# Side-chain swaps in a minibinder against a bacterial DUF3757 protein

The target was a bacterial protein containing a DUF3757 domain. Its binding site combined strands bearing hydrophobic side chains with neighboring loops rich in polar and charged residues.

Target sequence: MKLSSFFLLPAMLIATAASASPLKQSDPVQMSCPTPESISYANHIYTAPVTLPGWEGSWNSQPHRQQNVERFVSSLYFAKEGVKEGVLVNCTYELANGNEIDLAYSRKGEEDTLSNLIVTIEGNANWTPESLSTTERFYDCDSSADTCWFKAIKTVYQ

Starting 66-residue minibinder: MTTKELAYKKNQELLDNFEGDEKFQEYAREKFEEFMKKNHFKSIVELLPAQSEFQIQVLEEFQAQQ

Folding the sequences together gives this model.
Amino acid sequence: MKLSSFFLLPAMLIATAASASPLKQSDPVQMSCPTPESISYANHIYTAPVTLPGWEGSWNSQPHRQQNVERFVSSLYFAKEGVKEGVLVNCTYELANGNEIDLAYSRKGEEDTLSNLIVTIEGNANWTPESLSTTERFYDCDSSADTCWFKAIKTVYQ
Amino acid sequence: MTTKELAYKKNQELLDNFEGDEKFQEYAREKFEEFMKKNHFKSIVELLPAQSEFQIQVLEEFQAQQ
Repeated sequence: MKLSSFFLLPAMLIATAASASPLKQSDPVQMSCPTPESISYANHIYTAPVTLPGWEGSWNSQPHRQQNVERFVSSLYFAKEGVKEGVLVNCTYELANGNEIDLAYSRKGEEDTLSNLIVTIEGNANWTPESLSTTERFYDCDSSADTCWFKAIKTVYQ
Repeated sequence: MTTKELAYKKNQELLDNFEGDEKFQEYAREKFEEFMKKNHFKSIVELLPAQSEFQIQVLEEFQAQQ
């Protein structure tokens, strides 16, 4: 008779199961910057929802005092030389006062986690490289939110 | 553009977003220098999420002190 078995739990409970966030995603999904009309403002932050299955979340700005969002300006992509996947840095919009805001993607439930959205821009000729980049390759797309599409691959955590 | 140049550009955007709020601008400028001294970002990948979080926090901290 010897019943001390409960420490059996320790390793399992600690199972950093959190680290096994499986919901990555099976196939790349076409995504684009939010339309200006979908952007709303609260608590100094501009936000637009993402409702794509498997990619639920939001686009979020840096702090700003409220101004009307006027138009999409551009989106910025960064990749190391020779790599076909890179970071979707942000989507940029012009405000009524002429200032610009940048929106960046966060997955639902991961807003407080340091992460980057990894994408590919292959197949979209609207993305053009910045001519002044010397060590790392920046591309921008300034046609429209819809035509500046990309394919979302995964999020990578810091 | 370098990681450092990008960081300063994004900080200037924050300051411009709050034009006319001289007390916040002064506070944010000082905290940004501390942020850069404490962090030696090796890449844009490291910088982006950290600075985004910093910018939200610095506004929240300032407002809590007012």

All structures and binding outcomes here came from computation, not experiment. Each step altered the best design so far, called the parent. Swapped residues belong to the binder, and their contact partners to the target.

## 1. Positions 10 and 56

Leucine went in place of Lys10, which formed a salt bridge from helix 1 to Asp102, and lysine in place of Ile56, which rested against Pro63 from helix 3. The variant was annotated as affinity-lowering in the prediction and was dropped. Leu10 had no steady partner, while Lys56 hydrogen-bonded to the Glu111 backbone. Losing either original contact could have been responsible.

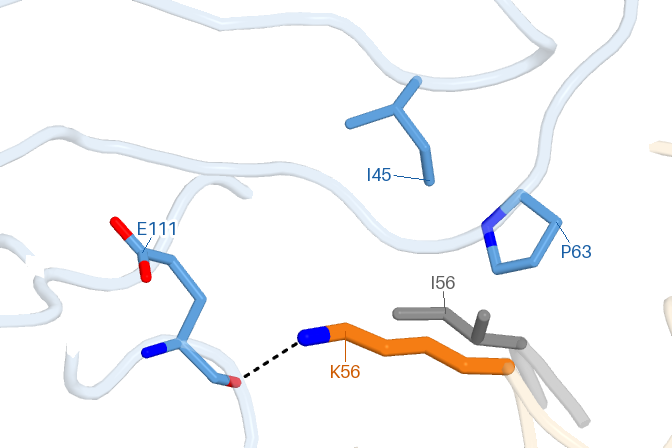
Lysine in place of Ile56 near target Ile45, Pro63 and Glu111, with the old side chain gray, the new one orange and target residues blue. Dashes in these pictures mark polar contacts in a single prediction; some don't hold up in repeat predictions, and the text doesn't count them.

## 2. Position 48

With lysine in place of Leu48, a helix 3 residue lying against Val89, the binder was predicted to bind less avidly, so the parent stayed. Lys48 still touched Val89, but contacts elsewhere with His44, Phe138 and the Pro63 backbone were lost. In this pose the new charge found no polar partner, which probably cost it.

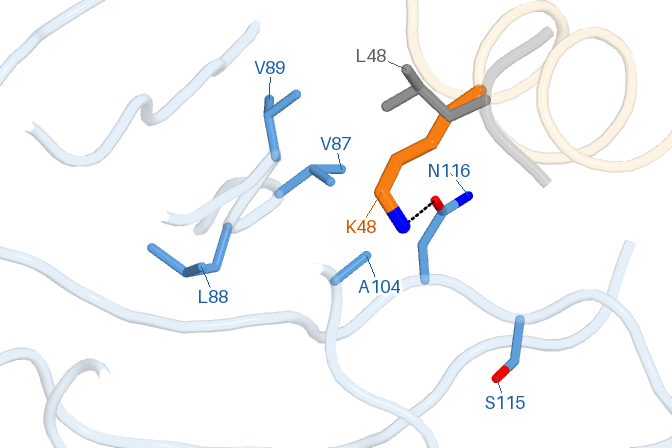
Lysine in place of Leu48 near target Val87, Val89 and Asn116.

## 3. Positions 19 and 50

Tyrosine went in place of loop residue Glu19, whose backbone hydrogen-bonded to Arg65, and methionine in place of Ala50, which grazed Leu114 from helix 3. Predicted affinity turned out far lower, and both were discarded. No reliable bound structure emerged to show why.

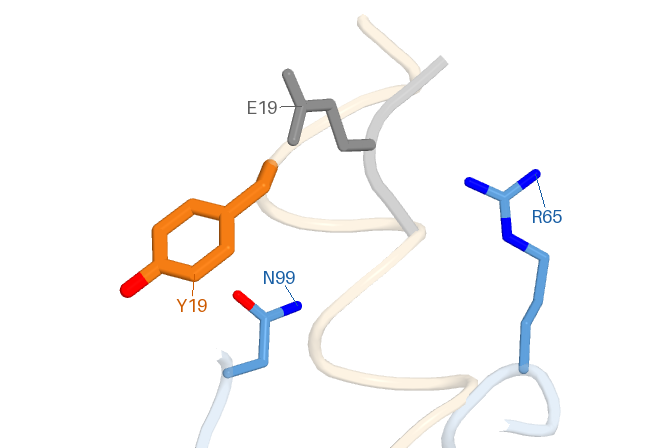
Tyrosine in place of Glu19, overlaid on the parent's pose, near target Arg65 and Asn99.

## 4. Positions 17 and 55

Leucine went in place of Asn17 in helix 1, which hydrogen-bonded to His64 and the Pro63 backbone, and methionine in place of Gln55, which brushed Gln62 and Pro63. The design ended up a much weaker predicted binder and was dropped. Its placement was uncertain, but leucine's inability to make side-chain hydrogen bonds may have contributed.

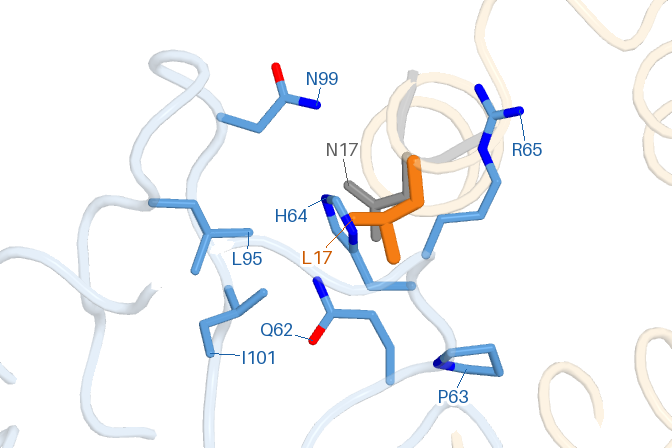
Leucine in place of Asn17, overlaid on the parent's pose, near target Pro63, His64 and Arg65.

## 5. Position 49

Glycine in place of Pro49, which sat against Leu114 from helix 3, was annotated as lowering predicted affinity and was not kept. The complex could not be modelled with confidence. Glycine may have removed both a packing surface and backbone rigidity.

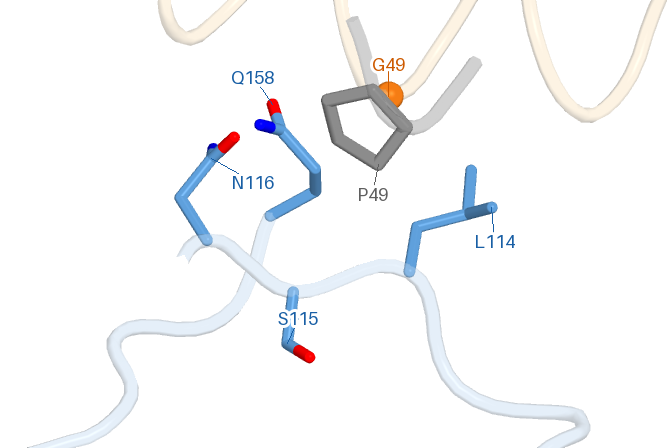
Glycine in place of Pro49 near target Leu114, Ser115 and Asn116.

## 6. Position 53

With asparagine in place of Glu53, a helix 3 residue touching Leu114, the binder was expected to bind far more avidly and became the parent. Asn53 kept that contact, and binder Val45 settled against Phe78 and Val87. Removing a negative charge near the target's Glu111 and Asp112 probably relieved repulsion.

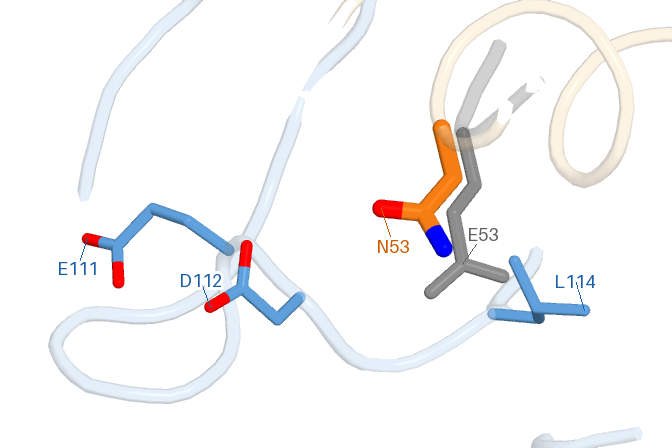
Asparagine in place of Glu53 near target Glu111, Asp112 and Leu114.

## 7. Positions 19 and 53

Arginine went in place of Glu19, whose backbone bonded to Arg65, and glycine in place of Asn53, which met Leu114. Computed affinity came out much lower, and the parent stood. No dependable pose was found. Glycine may have loosened helix 3, or arginine may have been repelled by Arg65.

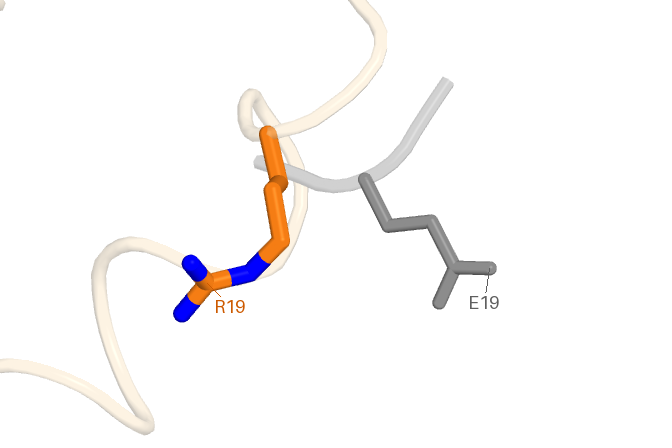
Arginine in place of Glu19, overlaid on the parent's pose, with no target residue close enough to draw.

## 8. Position 56

Arginine in place of Ile56, which now contacted Ile45 and Pro63, left a far weaker predicted binder that was set aside. Arg56 reached the Glu111 backbone instead, and binder Val45 lost Phe78 and Val87. The new hydrogen bond apparently did not repay the lost packing.

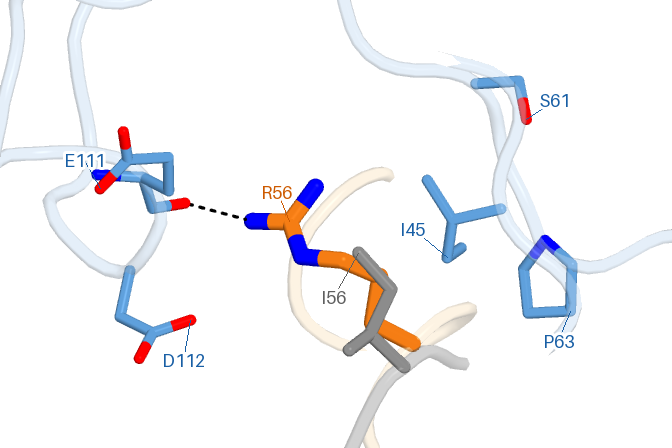
Arginine in place of Ile56 near target Ile45, Pro63 and Glu111.

## 9. Positions 18 and 44

Valine went in place of Phe18 in helix 1, which lay against His44, Pro63 and His64, and leucine in place of Ile44 in helix 3, which met Phe138. The pair was annotated as sharply affinity-lowering in the model and was rejected. No clear binding mode remained, perhaps because valine could not cover the ring's footprint.

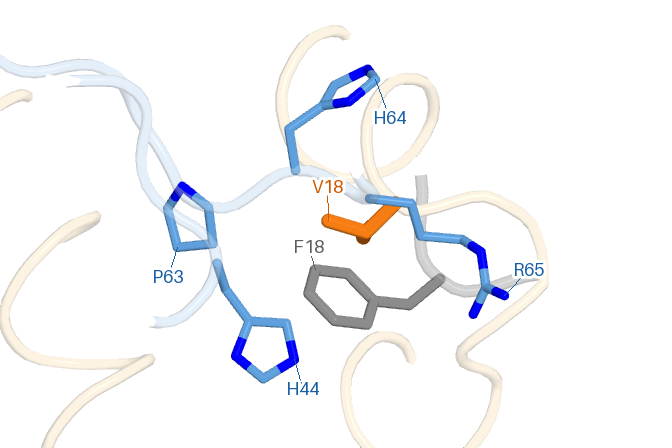
Valine in place of Phe18 near target His44, Pro63, His64 and Arg65.

## 10. Positions 60 and 65

Arginine went in place of Glu60 and methionine in place of Gln65, both helix 3 positions without steady partners. The binder was predicted to bind more avidly, and both swaps were carried forward. Arg60 hydrogen-bonded to the Asn43 backbone, whereas Met65 made no lasting contact. This suggested a role for arginine, although neither swap was tested alone.

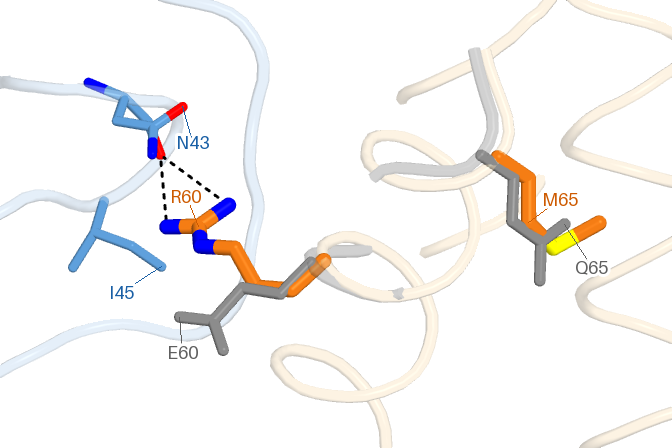
Arginine in place of Glu60 and methionine in place of Gln65, with target Asn43 and Ile45.

## 11. Positions 46 and 52

In helix 3, isoleucine went in place of Glu46, whose backbone bonded to Gln158, and threonine in place of Ser52, which skimmed Ser61 and Gln62. Modelled affinity turned out lower, and neither was kept. Ile46 touched Gln158 and bonded through its backbone to Asn116, while Thr52 met Ser61 and Ala104. Losing the Lys10 salt bridge and Asn53's contact with Leu114 may have outweighed these gains.

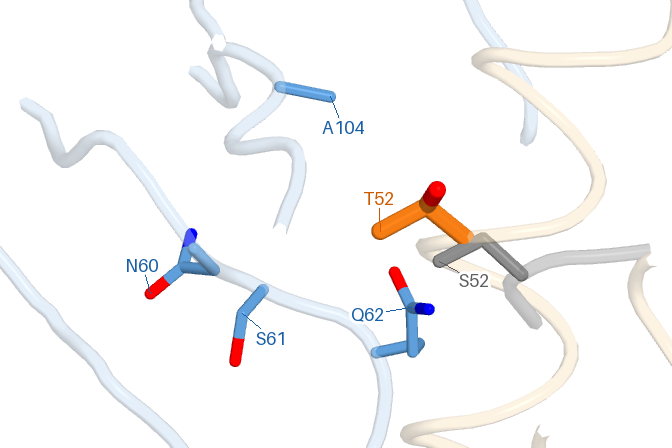
Threonine in place of Ser52 near target Ser61, Gln62 and Ala104.

## 12. Position 21

Leucine in place of Asp21, a loop residue only just reaching Arg65, produced a much weaker predicted binder with no trustworthy pose, and was dropped. So slight a contact did not explain the result. Aspartate may have supported the binder's own loop.

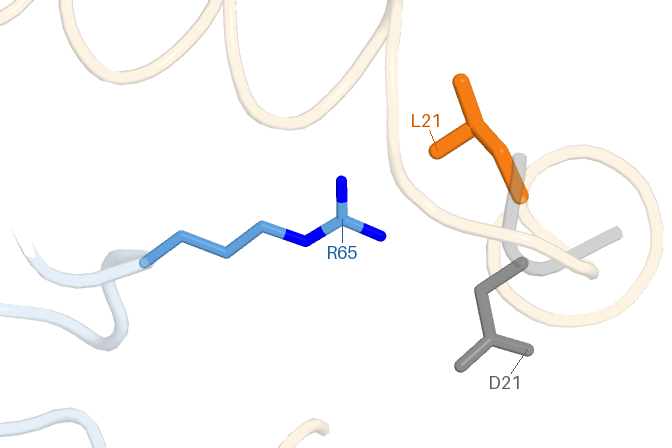
Leucine in place of Asp21, overlaid on the parent's pose, near target Arg65.

## 13. Positions 48 and 50

Valine went in place of Leu48, now only grazing Val89 and Asn90, and leucine in place of Ala50, which brushed Leu114. The variant was annotated as strongly reducing predicted affinity and was discarded. Val48 packed against Val89, and Leu50 against Leu114 and Gln158, so the contacts offered no explanation.

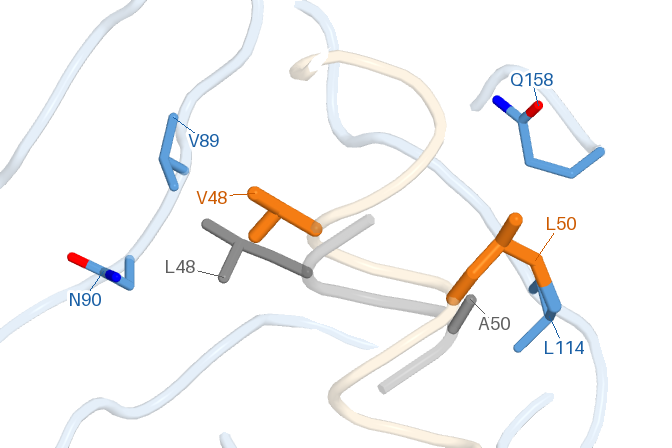
Valine in place of Leu48 and leucine in place of Ala50 near target Val89, Asn90, Leu114 and Gln158.

## 14. Positions 14 and 49

Lysine went in place of Leu14, which leaned on Pro63 from helix 1, and glycine in place of Pro49, lightly touching Leu114 through Asn116 and Gln158. The binder was expected to bind far less avidly, so the parent remained. The pose was unresolved. Glycine had already fared poorly alone, and a charge against Pro63 may have added a penalty.

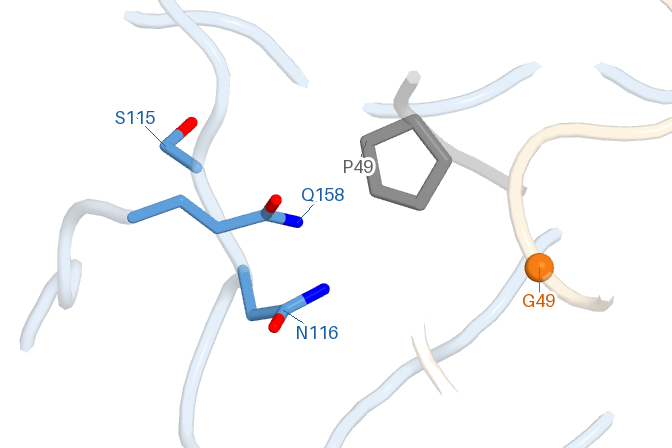
Glycine in place of Pro49, overlaid on the parent's pose, near target Ser115, Asn116 and Gln158.

## 15. Positions 18 and 53

Glutamate went in place of both Phe18, which covered His44 and Pro63, and Asn53, which touched Leu114. Predicted affinity fell steeply, and the variant was dropped. No convincing complex emerged. Reversing step 6 probably hurt, as may the loss of the aromatic ring.

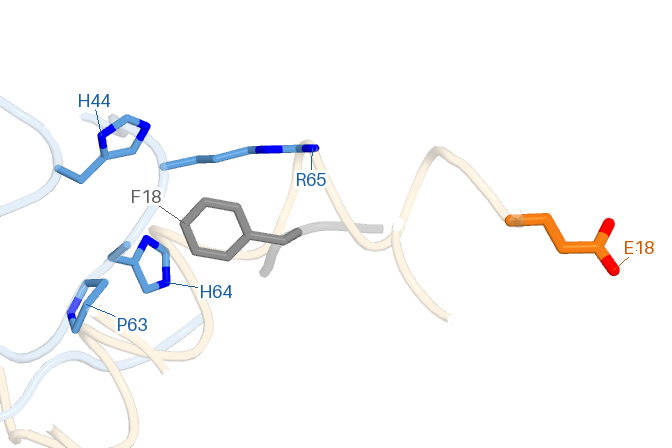
Glutamate in place of Phe18, overlaid on the parent's pose, near target His44, Pro63, His64 and Arg65.

## 16. Positions 48 and 56

Lysine went in place of Leu48, marginally touching Val89 and Asn90, and arginine in place of Ile56, which rested on Ile45 and Pro63. The design ended up a stronger predicted binder and became the parent. Lys48 hydrogen-bonded to Asn90 and formed a salt bridge with Asp102. Arg56 kept the isoleucine's packing and bonded to the Ser61 backbone. Each swap had lost ground alone in an earlier parent, so their pairing or the intervening changes presumably allowed these better placements.

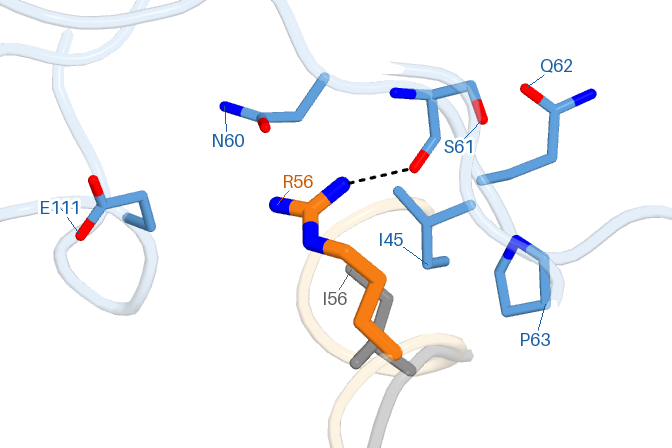
Arginine in place of Ile56 near target Ile45, Ser61 and Pro63.

## 17. Positions 18 and 55

Valine went in place of Phe18, which contacted His44 and Pro63, and leucine in place of Gln55, which lay against Pro63. The variant was annotated as greatly lowering computed affinity and was not kept. Both new residues touched Pro63, but Val18 missed His44. The Lys10 salt bridge and Asn17's bond to His64 also vanished, suggesting that helix 1 had shifted.

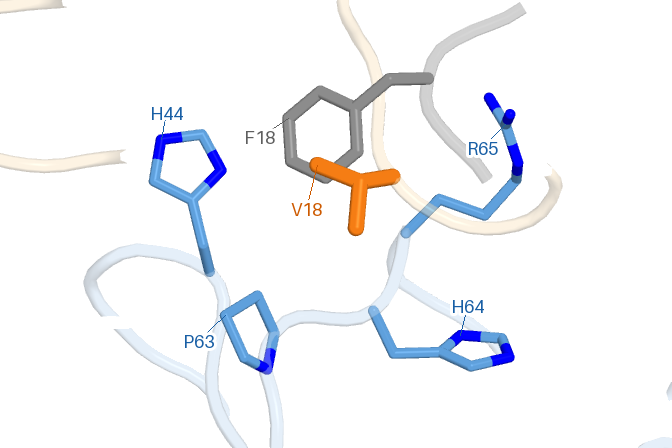
Valine in place of Phe18 near target His44, Pro63, His64 and Arg65.

## What the target favored

The best design came from step 16. It carried Lys48, Asn53, Arg56, Arg60 and Met65, had a confidently modelled interface, and was predicted to bind far better than the starting design.

Final sequence: MTTKELAYKKNQELLDNFEGDEKFQEYAREKFEEFMKKNHFKSIVELKPAQSNFQRQVLREFQAMQ

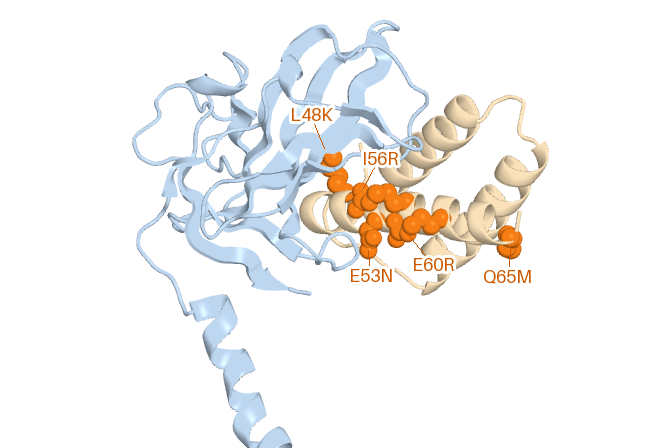
The final complex, with the target pale blue, the binder pale orange and side chains differing from the start as orange spheres.

The predictions favored packing around the target's Pro63, supplied by binder Leu14, Phe18, Gln55, Arg56 and Leu59, with Phe18 and Leu59 also covering His44. Binder Asn17 added hydrogen bonds to His64 and the Arg65 backbone. On the strands, hydrophobic binder residues Ile44 and Val45 together covered Phe78, Val87 and Phe138.

Near the target's acidic residues, the predictions favored neutral or positive side chains. Binder Lys10 and Lys48 paired with Asp102, and Arg60 with Asp112. The clearest single gain was neutral Asn53 beside Asp112 and Leu114. Lys48 and Arg56 were favored only together in a later parent, where lysine found polar partners and arginine preserved its packing.

The predictions argued against glutamate at binder position 53, glycine at 49 and leucine at 21. Every variant replacing Phe18 or Glu19 also fared much worse, although always alongside another swap.